# Side-chain changes in a nanobody against an MD-2-related protein

The starting design is a 122-residue nanobody with no reliably predicted position on its target, an MD-2-related lipid-recognition domain-containing protein from Sophophora. Every structure and effect described here is computed, and none is confirmed by experiment.

Target sequence: MRYKFVLWLLFATIVGLVESKNDFEMQFENFTCSTDDDKGIFIQEFKCGLSKNLKRRTFSMEFMLKQTLNDHDFFMTIVLPRPNMRMDFVLLNLTTDGCQLLANKNQVPLMHMGRSLVERYSNLPKQCPFETGITYYIRGFRMDLSLIPAVEMETPVKVVLGYQRKHLTLVRGHLVARVQRTVTGGKKSKV

Starting nanobody: EVQLVESGGGVVQPGRSLRLSCAASGFTISSYPMHWVRQAPGKGLEWIGNIAPLGSLNYNPSLKSLVTISRDDSTNTLYLQMNSLRAEDTAIYYCARPRGPLEPDPEYLDYWGKGTLVTVSS

Residues are numbered sequentially along each chain, not by an antibody scheme. Each candidate is built from and compared with the parent sequence, the best design up to that point.

## CDR2 and CDR1

The first candidate carries S56G in CDR2, where the serine has no contacts that can be assigned. Predicted engagement of the target intensifies greatly, and the change is kept. G56 forms a backbone-to-backbone hydrogen bond with L91 in a target strand. Glycine, flexible and without a side chain, probably lets the two main chains approach closely.

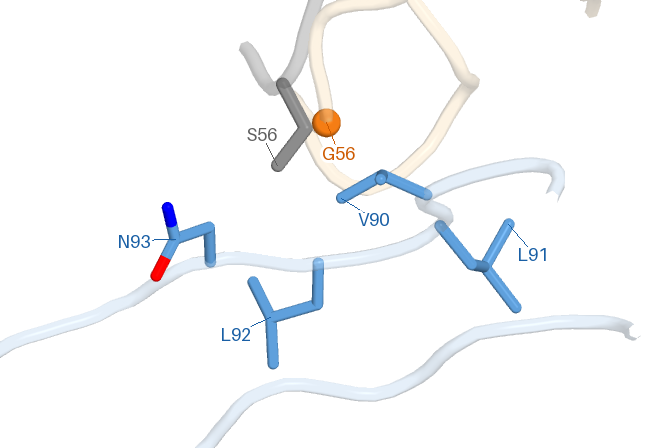
S56G is shown with the old side chain in gray, the new residue in orange and target V90, L91, L92 and N93 in blue. Here and below, any dashes link polar atoms that lie close in one sampled model; a bond that most other predictions lack is treated as absent in the text.

P33F replaces a CDR1 proline that rests on target F89. Once it is introduced, the modelled interaction strengthens, and F33 joins the parent sequence. The ring lies against target L80 and L91, while target F89 exchanges binder A52 for W47 and P106. The larger side chain plausibly fills this hydrophobic patch better.

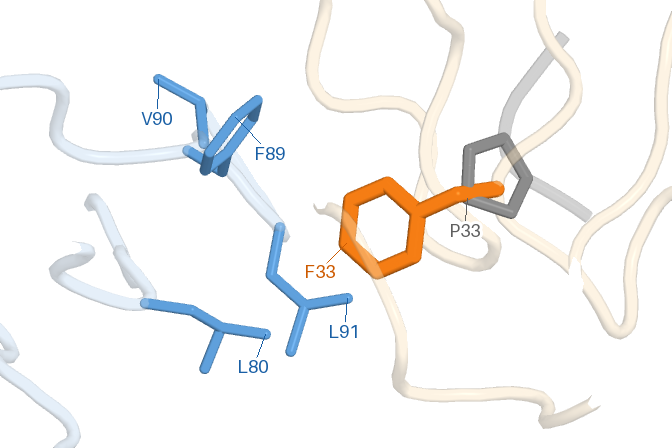
P33F is shown with target L80, F89, V90 and L91.

N50E, L54Y and P106M come together. In the parent sequence, N50 grazes target F89, L54 meets target L91 and L92, and P106 covers target M85 and F89. Under these changes, predicted affinity goes down sharply. The nanobody loses its defined placement, and no single change can be blamed.

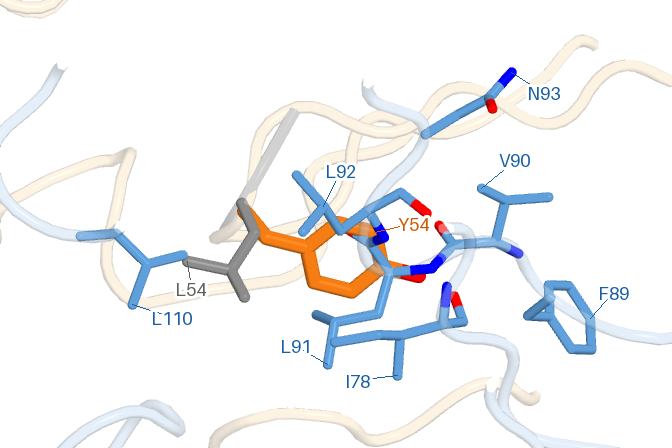
L54Y is laid onto the earlier design's pose near target L91, L92 and L110.

L54I alters only the leucine beside target L91 and L92. Computed engagement wanes. I54 keeps both partners and adds target L110, and binder D105 gains a salt bridge with target R82, so the contacts do not explain the loss. Branching next to the backbone may suit this loop poorly.

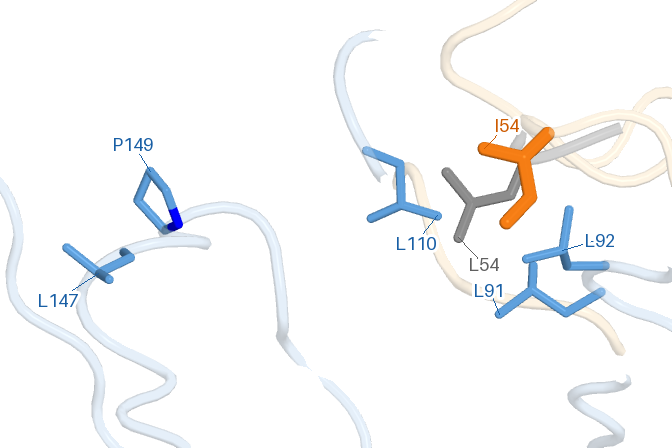
L54I is shown with target L91, L92 and L110.

N50W puts tryptophan in place of the asparagine that brushes target F89. The predicted interaction weakens greatly, and no dependable pose remains. Despite its slight contact, position 50 may have little room for bulk.

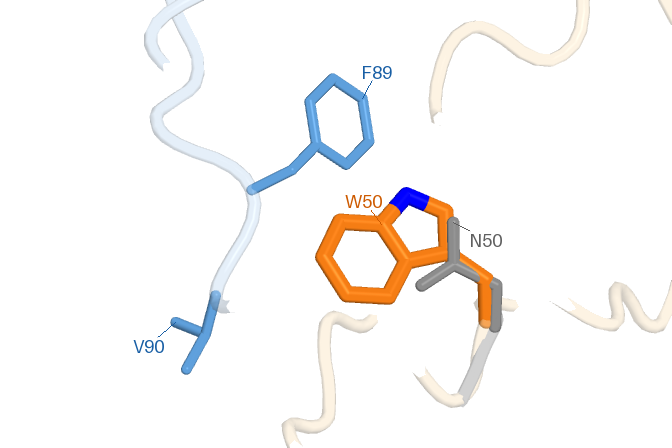
N50W is laid onto the earlier design's pose beside target F89 and V90.

## The loops around the target strands

F33I, L54G and P101E replace the ring on target L80 and L91, the leucine on target L91 and L92, and a CDR3 proline that skims target A150. Expected affinity drops steeply. I33 shifts to target F89, which loses binder W47 and P106; G54 hardly reaches the target leucines, and E101 meets target A150. Lost hydrophobic bulk is a likely cause, though the changes are not separated.

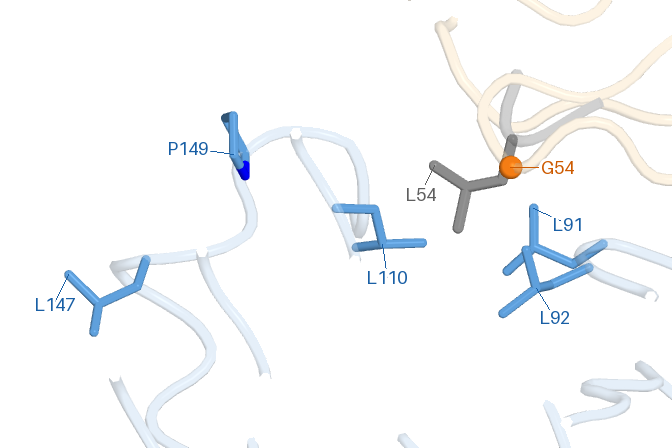
L54G is shown with target L91, L92 and L110.

L57I changes a CDR2 residue in marginal contact with target V90. Predicted engagement persists essentially unchanged, and the parent sequence stays. I57 is equally peripheral, which suggests that this side chain contributes little.

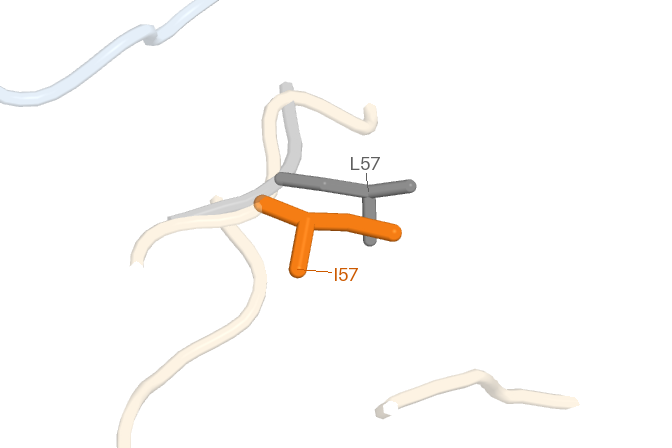
L57I is shown with no target residue close enough to draw.

P104I replaces a CDR3 proline seated against target L80, R82 and F89. Once it is introduced, the computed interaction weakens markedly. I104 retains those partners and adds target M153, but binder F33 leaves target L80 and binder P106 leaves target F89. Proline may hold the loop in a shape that lets its neighbours fit.

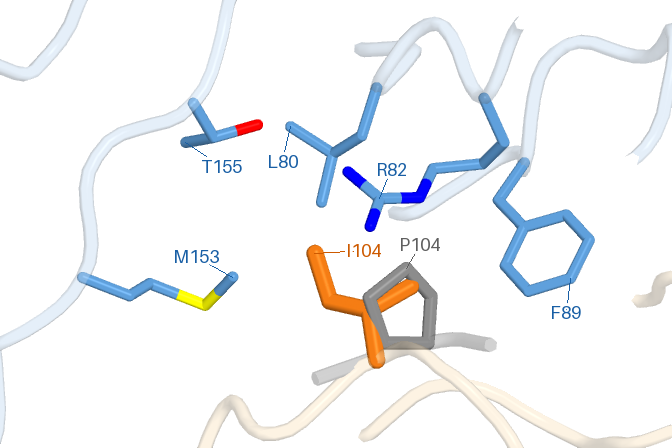
P104I is shown with target L80, R82, F89 and M153.

L54F substitutes an aromatic ring for the leucine against target L91 and L92. Under this change, predicted affinity holds about steady, and L54 is retained. F54 touches the same pair plus target L110. The site appears to accept a larger hydrophobic residue without rewarding it.

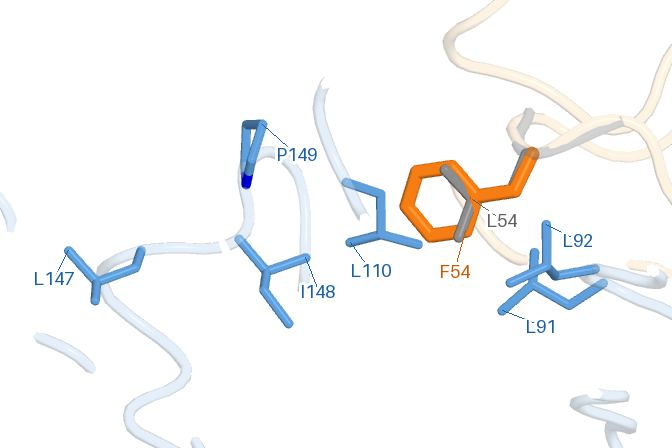
L54F is shown with target L91, L92, L110 and P149.

## CDR2 along the target backbone

G56Y adds a large side chain where glycine bonds to the backbone of target L91. Modelled engagement wanes sharply. Y56 contacts target V90 and L92 and hydrogen-bonds to the backbone of target N93, but the L91 bond disappears, and binder A52 and L54 also lose L91. As with serine, a side chain here seems to obstruct close pairing of the main chains.

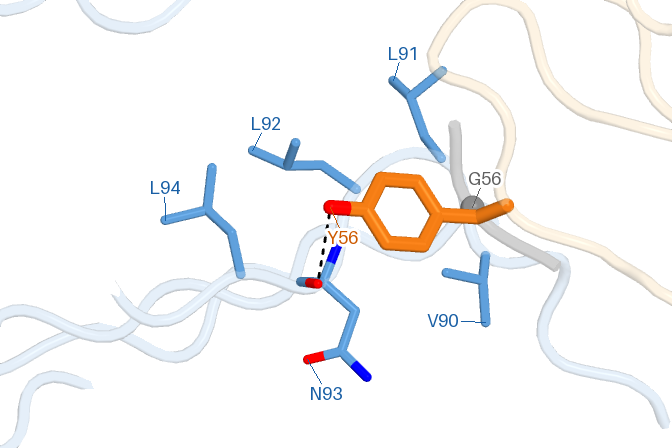
G56Y is shown with target V90, L91, L92 and N93.

N58F replaces an asparagine that lies against target F89 and V90 and hydrogen-bonds to the V90 backbone. The predicted interaction becomes far weaker, and the nanobody cannot be placed with confidence. A phenyl ring cannot supply a comparable hydrogen bond, and its size may also interfere.

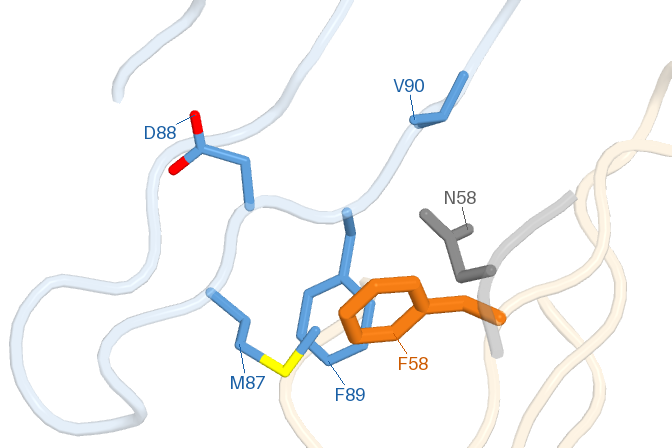
N58F is shown with target M87, D88, F89 and V90.

## CDR3 and neighbouring CDR2 positions

The next candidate combines L57F, G100Y and P101R. L57 and P101 only graze target V90 and A150, respectively, and G100 has no consistent partner. Predicted affinity goes up, and all three changes enter the parent sequence. Y100 lies against target E152 and M153, while R101 meets target A150 and forms both a salt bridge and a backbone hydrogen bond with E152. F57 remains marginal, so the hold of CDR3 on this target loop is the likelier source of the gain, although no change is isolated.

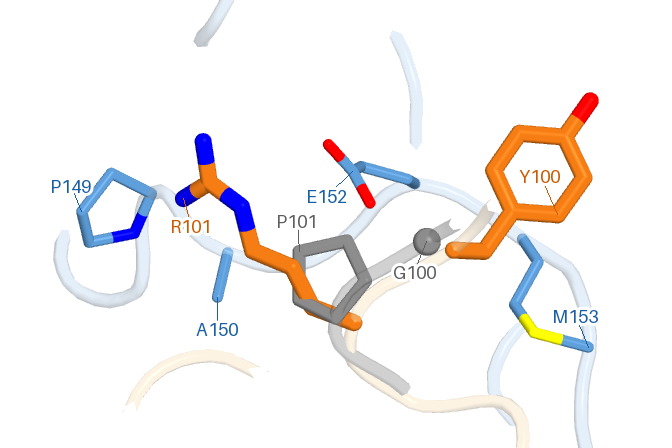
P101R and G100Y are shown with target P149, A150, E152 and M153.

N50M, R99E and P104N alter the light contacts of N50 with target F89 and of R99 with target E152, along with the proline on target L80, R82 and F89. Computed engagement falls greatly, leaving no trustworthy pose. Repulsion between E99 and target E152, crowding at position 50 and a looser CDR3 could each contribute.

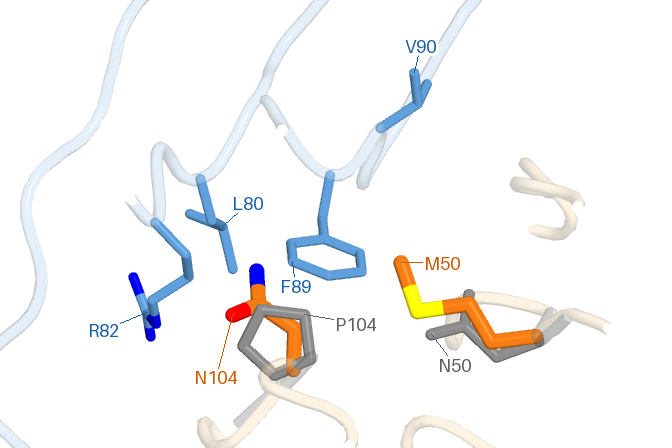
P104N and N50M are laid onto the earlier design's pose near target L80, R82, F89 and V90.

R101N, E103Q and D105T neutralize three CDR3 charges. In the parent sequence, R101 pairs with target E152, E103 pairs with target R82 and touches target M153, and D105 rests on target M85. Once the changes are introduced, the modelled interaction weakens. N101 and Q103 only brush target V151 and M153, respectively, while T105 contacts target R82, M85 and F89. Loss of the salt bridges probably outweighs the added packing.

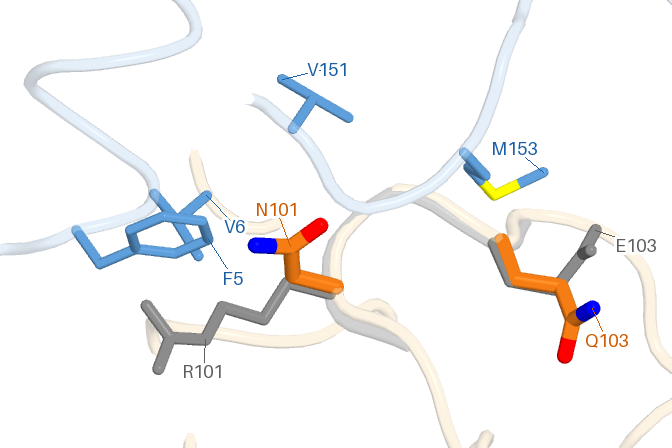
R101N and E103Q are shown near target V151 and M153, with the old binder laid onto the new pose.

F57M, N58Y and L102W are made together. F57 skims target V90, N58 contacts target M87 and F89 and bonds to the V90 backbone, and L102 sits among target L91, V151 and M153. Expected affinity goes down steeply. M57 stays peripheral, Y58 lacks the hydrogen bond, and W102 keeps L91 but trades V151 and M153 for target A150. Either new ring could be responsible, and the result agrees with that of N58F.

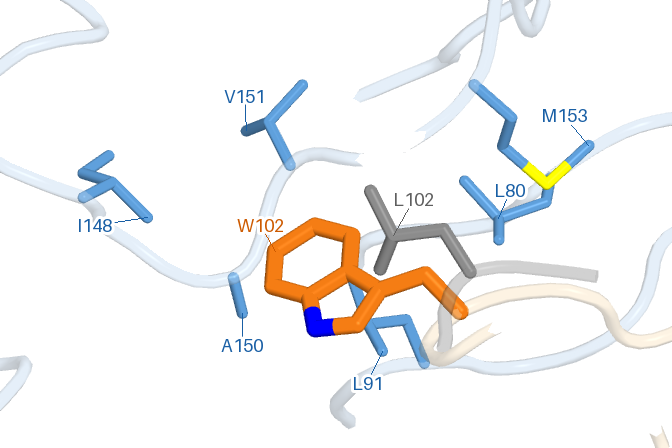
L102W is shown with target L91, A150, V151 and M153.

A52F, R101Y and E107F place aromatic rings where A52 meets target L91, R101 holds target A150 and E152, and E107 touches target M85. Predicted engagement wanes severely, and no reliable placement emerges. Crowding near L91 and removal of the charge facing E152 are plausible causes that cannot be told apart.

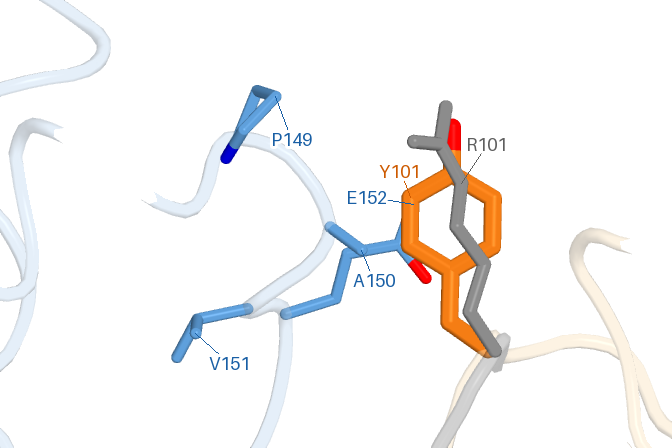
R101Y is laid onto the earlier design's pose beside target P149, A150, V151 and E152.

P104N now acts alone on the proline against target L80, R82 and F89. The computed interaction weakens greatly. N104 hydrogen-bonds to R82 and keeps F89 but loses L80, while binder Y100 and L102 let go of target M153 and V151, respectively. Both a polar and a hydrophobic replacement fare badly, which points to the constrained backbone of proline as the useful feature.

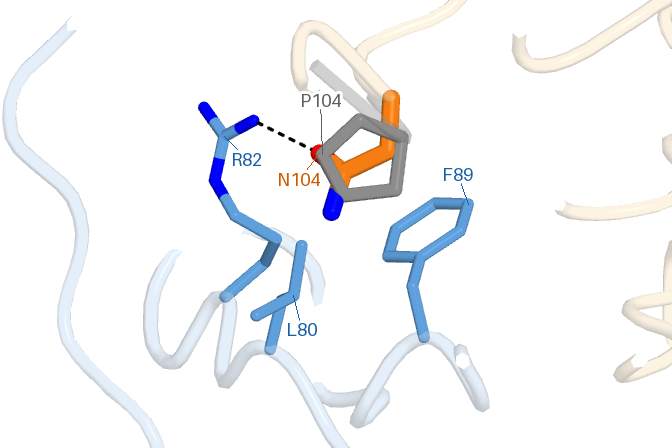
P104N is shown with target L80, R82 and F89.

## The whole interface

The best design in the series carries P33F, S56G, L57F, G100Y and P101R. It ranks far above the starting design and has a confidently predicted interface.

Final nanobody: EVQLVESGGGVVQPGRSLRLSCAASGFTISSYFMHWVRQAPGKGLEWIGNIAPLGGFNYNPSLKSLVTISRDDSTNTLYLQMNSLRAEDTAIYYCARPRYRLEPDPEYLDYWGKGTLVTVSS

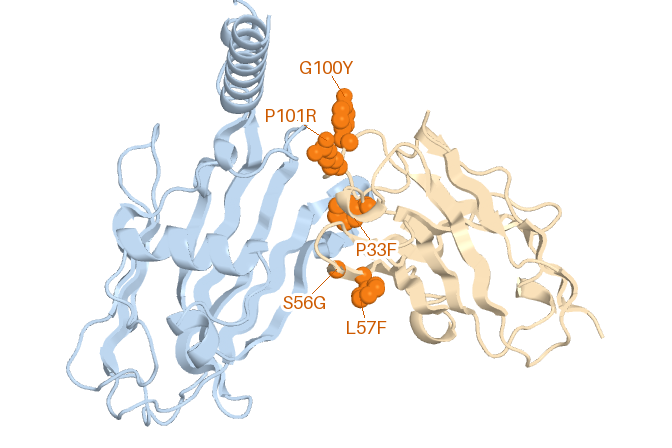
The final complex is shown with the target in pale blue, the binder in pale orange and the side chains that differ from the start as orange spheres.

The predictions favor a binder whose CDR2 follows the target strand closely, with glycine at 56 and asparagine at 58 bonding to the backbone of target L91 and V90. They also favor hydrophobic cover around that strand: binder F33 on target L80 and L91, framework W47 on target M87 and F89, and leucine or phenylalanine at 54 beside target L91, L92 and L110. Position 57 appears to matter little.

In CDR3, they favor proline at 104 against target L80, R82 and F89. Support for the other positions comes from combined changes and points to Y100 and L102 against the target loop around M153, a positive side chain at 101 facing target E152, and a negative one at 103 facing target R82.

The predictions disfavor a side chain at 56, large rings at 50 or 58, isoleucine at 54 and replacement of P104. Added contacts do not appear to compensate for a lost backbone hydrogen bond or a disturbed loop.